Minibinder edits against a small primase-like protein

The target was the small primase-like protein of Thermoplasmatales archaeon E-plasma, possibly a single domain of it.

Target sequence: MQVPVLVEGNHDVEALREIGFKGHIIKINRGLSLDIFAEKIARNFPDVIILMDFDRKGKSIKERLVILLKSYGCNINGDLWDFIMKNYNIKSVEDIPWLVRKVLSDSEFGIKNRF

Starting binder sequence: VSIEEFISKFKKVIRKKKKVSKKDLSSYDWLAFVYLKLLYGIAVKKKNLKAKRKIIEAFKSLLSGDSSDYSEIFKEIIEEIFNQ

The predicted pose of the binder on its target:
């Protein structure tokens, strides 16, 4: 079973698809309390990856989801979120494709130089 | 396998959405590749050869399907980059 990535909205889904992620992406269901949403996620998925936006709101949602999912016995991976938040100045998951392309560009990465 | 070959494979997978195989990387493997690419960018910028080598070994493990604990591998890489 594929481990789902939890994101905030449609543009985040599109961004992950653009960089080639083919797995399960689940948007936060704004029609439910976070508690009910987290319970539904934990019942269906033993493990999740969290990628909220990299701003104050996204951090708050992430912190709350981590607590709730753990309480329902779900394992949470937020390592990429923590890393991006600490090391890069982007605000949204929607910006990840641009960030990845920039890191891989010839000027930043040097991939096209003479080997 | 050289680092250039791994990077080339990454570029193709990320940029072009390859329709190659259903035995493609798991969700963790996909995000681990993204994470490792970003770490590699930092290691290059800092000119940290030891971190670059650790990241290359992590790439190899992911592609071979041998990887057992990405959390620990990432911790070692992060310590190498930022503990200097």
């Amino acid at each position: 079973m594929q481990v789902p990535v939890l994101v905030e909205g449609n543009h985040d889904v599109e961004a992950l698809r653009e960089i080639g992620f083919k797995g399960h992406i689940i948007k936060i269901n704004r029609g439910l309390s976070l508690d009910i949403f987290a319970e539904k996620i934990a019942r269906n998925f033993p493990d999740v990856i969290i990628l909220m936006d990299f701003d104050r709101k996204g951090k708050s949602i992430k912190e709350r989801l981590v607590i709730l999912l753990k309480s329902y016995g779900c394992n949470i991976n937020g390592d990429l979120w923590d890393f991006i938040m600490k090391n890069y100045n982007i605000k949204s998951v929607e910006d990840i494709p641009w960030l990845v392309r920039k890191v891989l560009s010839d000027s930043e990465f040097g991939i096209k130089n003479r080997f | 396998v050289s680092i250039e070959e791994f990077i080339s494979k990454f570029k193709k997978v990320i940029r072009k959405k390859k329709k190659v195989s259903k035995k493609d990387l798991s969700s963790y493997d996909w995000l681990a590749f993204v994470y490792l690419k970003l770490l590699y960018g930092i290691a290059v910028k800092k000119k940290n050869l030891k971190a670059k080598r650790k990241i290359i070994e992590a790439f190899k493990s992911l592609l071979s399907g041998d990887s057992s604990d990405y959390s620990e591998i990432f911790k070692e890489i992060i310590e190498e980059i930022f503990n200097q």

All structures and binding effects here were computed, and only experiments could confirm them.

The first mutant changed V to R at position 34, in the binder's third helix. The starting design served as the template, the best design so far, and had no reliable placement on the target, so V34 had no known partners. Predicted binding was weaker. The mutant could not be placed reliably either, leaving no contacts to explain the cost of trading a small hydrophobic side chain for a long, charged one.

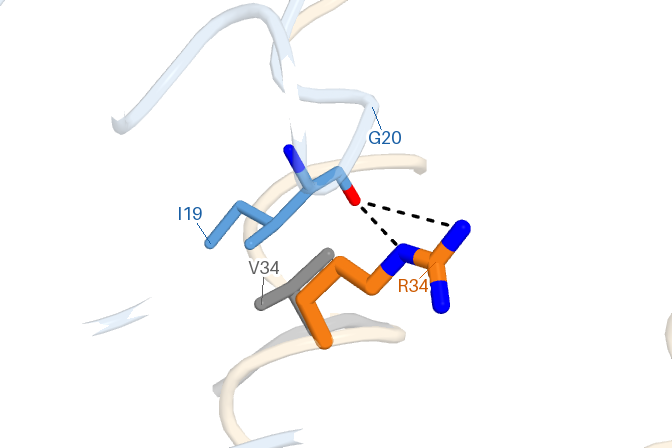
V to R at position 34, with the old binder laid onto the new pose, the old side chain in gray, the new one in orange and target I19 and G20 in blue. These views use one predicted model apiece and draw its polar contacts as dashes; the text goes by what most predictions agree on, which may be fewer bonds.

The next mutant combined D to A at position 24 and S to Y at position 26, both in a loop, with L to D at position 31 in the third helix. None of the old residues had established contacts. The combination was computed to be unfavorable, and the pose stayed uncertain. Aspartate is a poor helix former and costly to bury, but its effect could not be separated from the loop edits.

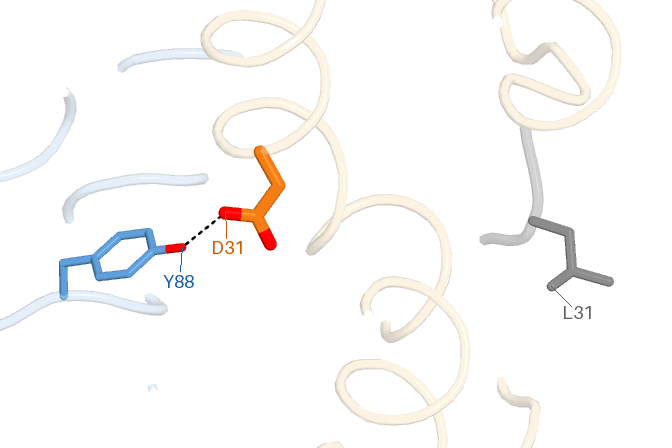
L to D at position 31 with target Y88, the old binder laid onto the new pose.

V to N at position 13 and I to P at position 14, in the first helix, were then joined by L to N at position 31. What these residues touched was unknown. By the model, this mutant was less likely to bind, and it too lacked a dependable pose. Proline interrupts a helix's hydrogen bonds, so a disturbed binder fold was one possible cause.

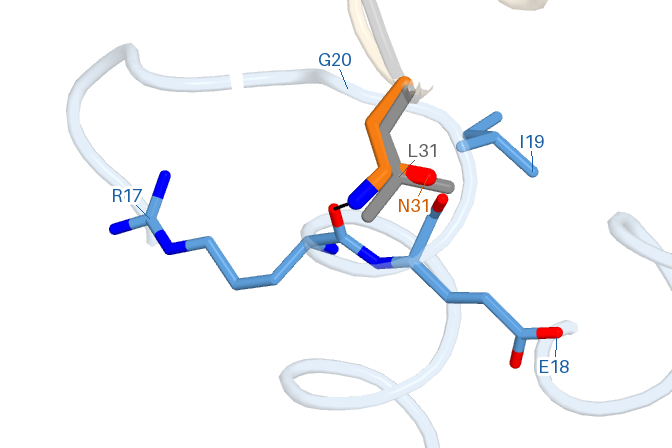
L to N at position 31 with target R17, E18, I19 and G20, the old binder laid onto the new pose.

A single edit followed, L to K at position 38, a third-helix site with no assigned partners. It was expected to reduce affinity. No convincing interface emerged. Lysine puts a charge where leucine offered only hydrocarbon, which may have been unwelcome if the site needed to be buried.

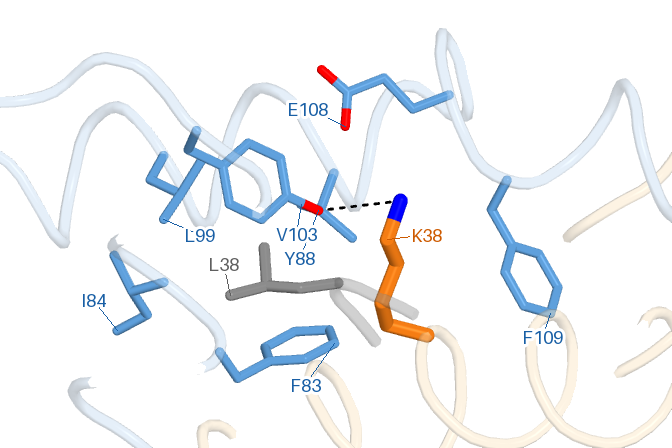
L to K at position 38 with target F83, I84, Y88, L99 and V103.

Another mutant carried I to R at position 14, Y to D at position 28 and Y to F at position 35. The template gave no trustworthy contacts for any of them. Predicted binding weakened, and the placement remained unresolved. The set added charges to the first and third helices and removed a hydroxyl, but no single edit could be blamed.

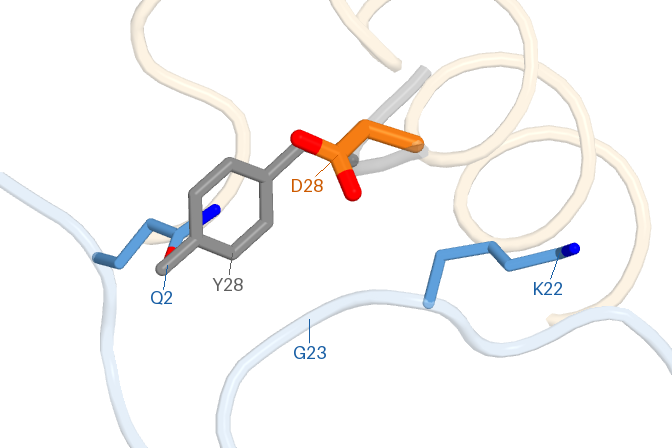
Y to D at position 28 with target Q2, K22 and G23, the old binder laid onto the new pose.

Position 31, its partners still unknown, was next changed alone, from L to W. The edit was computed to be unfavorable and gave no reliable pose. Since tryptophan is also hydrophobic, the result suggested that leucine's size or shape mattered.

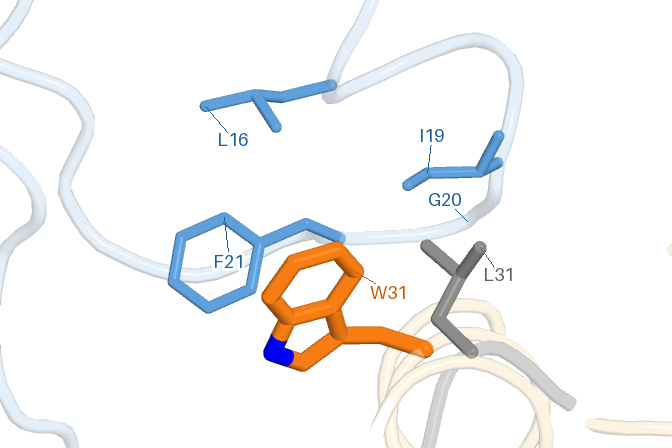
L to W at position 31 with target L16, I19, G20 and F21, the old binder laid onto the new pose.

Its neighbor was edited from W to F at position 30, likewise without known contacts. Predicted binding was essentially unchanged, and the template was kept. Phenylalanine preserved an aromatic ring while losing the indole NH, though with both poses uncertain this said little about what the target preferred.

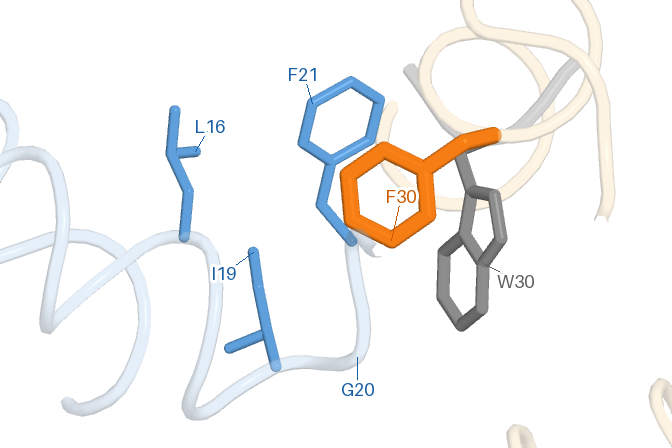
W to F at position 30 with target L16, I19, G20 and F21.

I to Y at position 14 came together with S to I at position 27 and I to Y at position 42, the latter pair toward opposite ends of the third helix. None had defined target partners. The mutant was less likely to bind, by the model. Every edit added bulk, but without a settled pose the loss could not be traced to a clash.

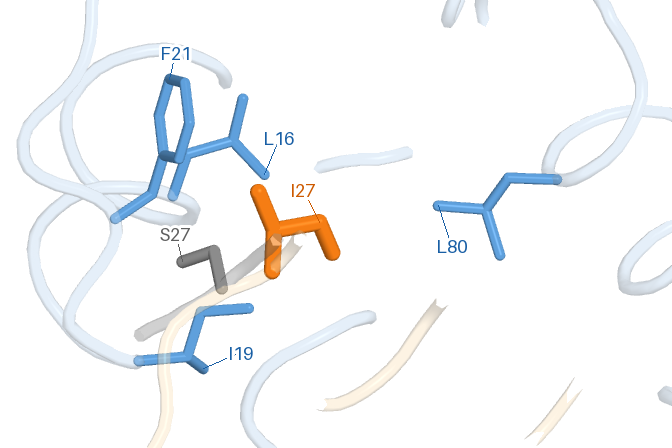
S to I at position 27 with target L16, I19, F21 and L80, the old binder laid onto the new pose.

In the fifth helix, F to H at position 82 replaced a residue of unknown role with a smaller, more polar ring. The edit was computed to be about neutral and was not kept. The binder's placement was still in doubt.

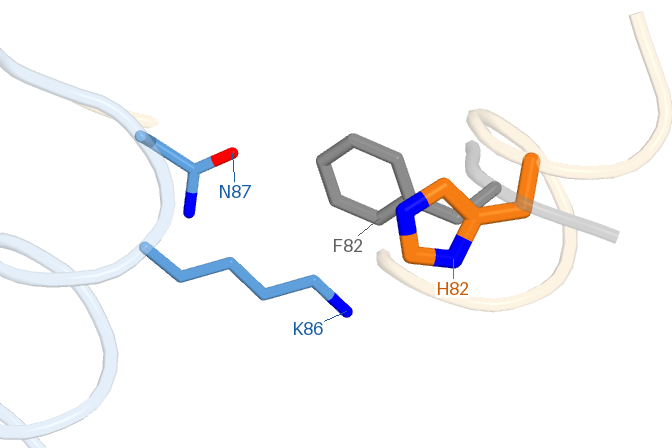
F to H at position 82 with target K86 and N87.

L to A at position 31 then trimmed that side chain, still without assigned contacts, to a methyl group. This was expected to reduce affinity, and no firm pose appeared. With both a larger and a smaller residue faring worse on their own, a medium-sized hydrophobic side chain seemed to suit the site. The mutants containing D or N there were consistent with that reading.

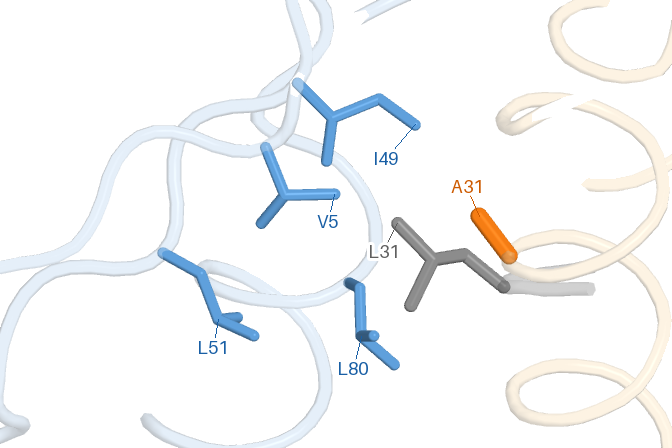
L to A at position 31 with target V5, I49, L51 and L80.

I to L at position 14, Y to M at position 35 and L to V at position 38 were tested together, again with no dependable contacts for the old residues. Predicted binding was weaker. All the new side chains were hydrophobic, so greasy character alone was apparently not enough, but the uncertain pose offered no further explanation.

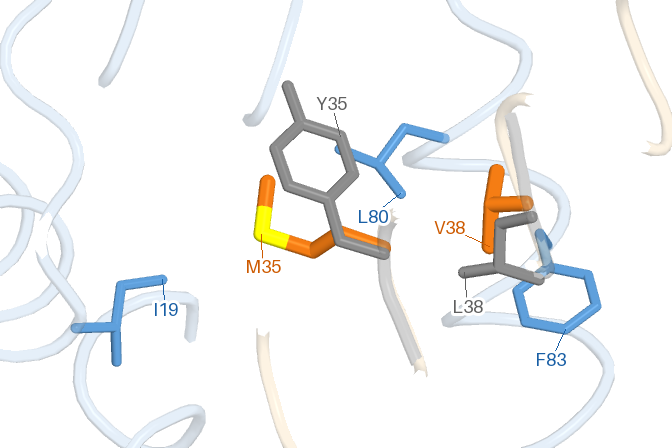
L to V at position 38 and Y to M at position 35 with target I19, L80 and F83, the old binder laid onto the new pose.

The next edit was K to V at position 37, in the middle of the third helix, where the lysine had no established partners. Predicted binding became far stronger, and this mutant became the template. The binder now had a credible pose, with V37 nestled against V100, V103 and L104 on a target helix. That patch is entirely nonpolar. A lysine facing it would probably have had to bury its charge without compensation, whereas compact valine could let the helices close together.

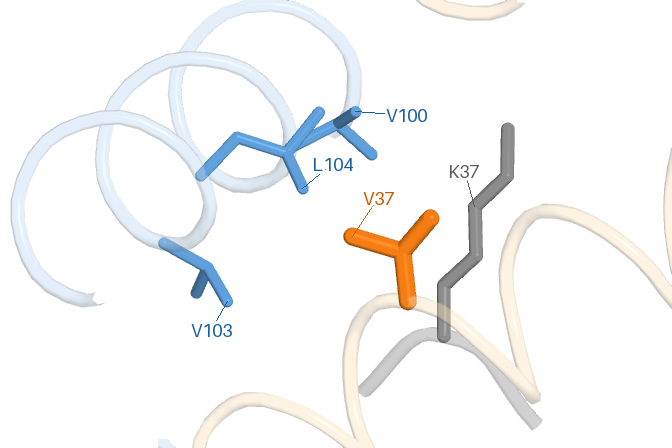
K to V at position 37 with target V100, V103 and L104.

On this template, F to I at position 6 altered a first-helix residue that rested against target V100, R101 and L104. The edit was computed to be unfavorable. The pose shifted, and I6 retained only L104. The broad phenyl ring likely covered a stretch of the target helix that the shorter, branched isoleucine could not span.

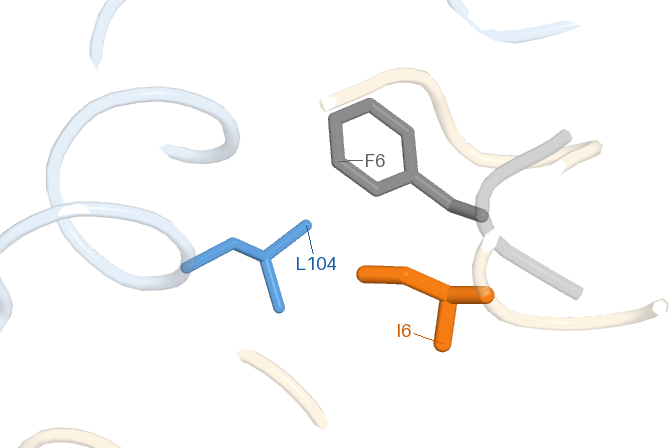
F to I at position 6 with target L104, the old binder laid onto the new pose.

G to P at position 41 changed a third-helix residue that only grazed target Y88, V103 and S107. By the model, the mutant was less likely to bind. P41 pressed against V103, the binder moved, and its S27 gained a hydrogen bond to the backbone of target V3. Those gains evidently did not suffice, perhaps because proline distorted the helix or crowded a close approach that glycine allowed.

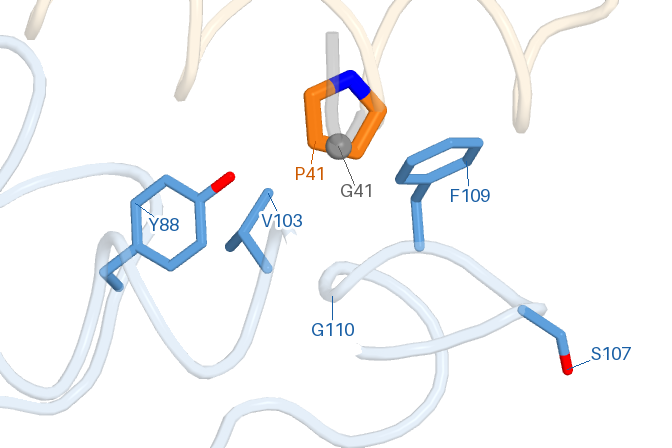
G to P at position 41 with target Y88, V103, S107, F109 and G110.

Next came L to Y at position 38. The leucine lay against target I84, Y88 and L99, and its backbone formed a hydrogen bond to Y88. Predicted binding was far weaker, and the mutant lost the reliable pose altogether. The site was probably a snug hydrophobic pocket, too tight for tyrosine's ring and hydroxyl. A need for leucine's shape and nonpolar character would also fit the earlier results with lysine and, in combination with other edits, valine.

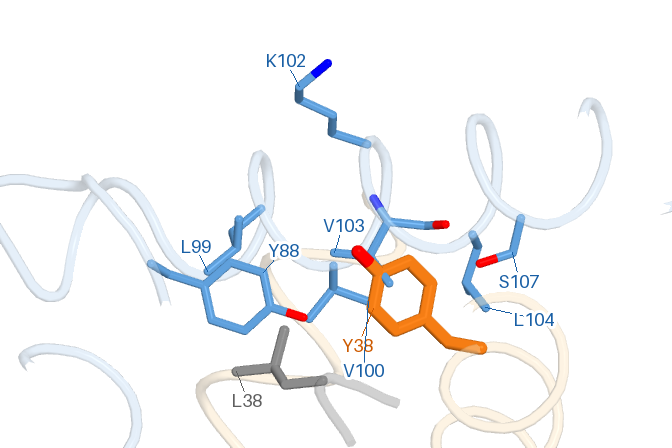
L to Y at position 38 with target Y88, L99, V100, V103 and L104, the mutant laid onto the earlier design's pose.

F to H at position 82 was tried again, now on the V37 template, where F82 just brushed target N87. Predicted binding hardly changed, and the template stayed. H82 made only a glancing contact with target K86, suggesting a position at the rim that contributed little with either ring.

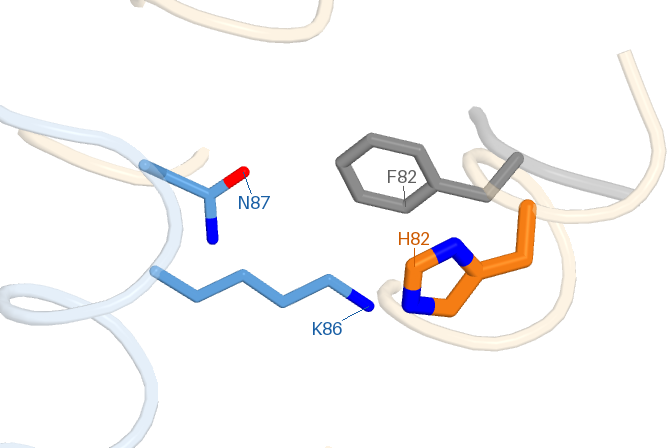
F to H at position 82 with target K86 and N87.

A further mutant combined S to N at position 27, Y to N at position 28 and Y to H at position 35. In the template, S27 lay against target F21, Y28 against I49, and Y35 against L80 and F83. The set was expected to enhance affinity and became the new template. N27 formed hydrogen bonds to the backbone of target V3, G23 and H24 while sitting against V5, F21 and G23. N28 only skimmed V3, I49 and N77, and H35 kept L80 and F83 while adding D79. The pose shifted, bringing binder I3 onto target V100 and R101, and binder V34 onto target L80. Asparagine's amide can both donate and accept hydrogen bonds, which plausibly suited the target's loop backbone, and histidine offered a polar ring beside an acidic residue. No edit was tested alone, so the credit belonged to the set.

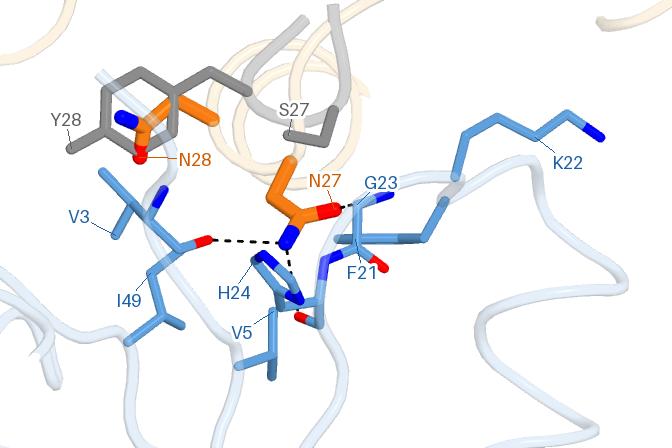
S to N at position 27 and Y to N at position 28 with target V3, V5, F21, K22, G23, H24 and I49.

That mutant was the best design overall. It carried V37, N27, N28 and H35, had a confidently modelled interface, and was predicted to bind far more strongly than the starting design.

Final binder sequence: VSIEEFISKFKKVIRKKKKVSKKDLSNNDWLAFVHLVLLYGIAVKKKNLKAKRKIIEAFKSLLSGDSSDYSEIFKEIIEEIFNQ

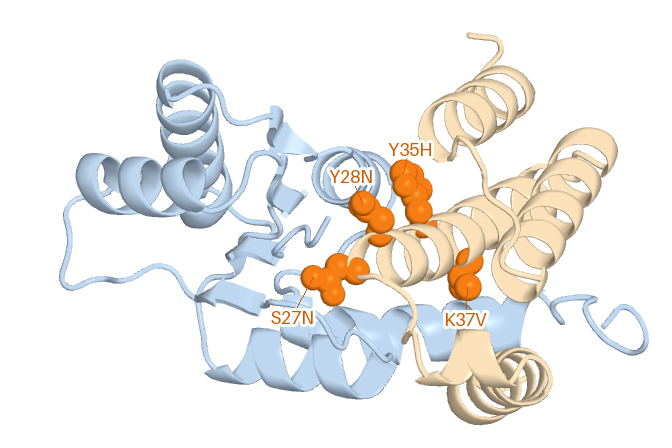
The whole final complex, with the target in pale blue, the binder in pale orange and the side chains that differ from the start as orange spheres.

For this target, the predictions favored a helix with a closely fitted hydrophobic face. The clearest preferences were for a compact nonpolar residue at binder position 37, against target V100, V103 and L104, and for leucine at position 38, among target F83, I84, Y88, L99 and V103. Binder L31 met target F21, I49 and L80, and binder V34 met I19, L80 and I96, and both appeared to need nonpolar side chains of about their original size. Binder W30 lay along target I19, G20 and F21 and formed a hydrogen bond to the G20 backbone, although phenylalanine there was neutral before a pose was established.

Around that core, the model favored an aromatic ring at binder position 6, which ended up against target L104 and F109. Binder L39 and I42 covered target F83, while Y40, V44 and F59 met the region of target S107 and F109. Polar residues were favored as a group at positions 27, 28 and 35, with N27 reaching the target's backbone, and position 82 seemed to matter little. The predictions argued against charge at positions 34, 37 and 38, a much larger or smaller residue at 31, tyrosine at 38, isoleucine at 6 and proline at 41.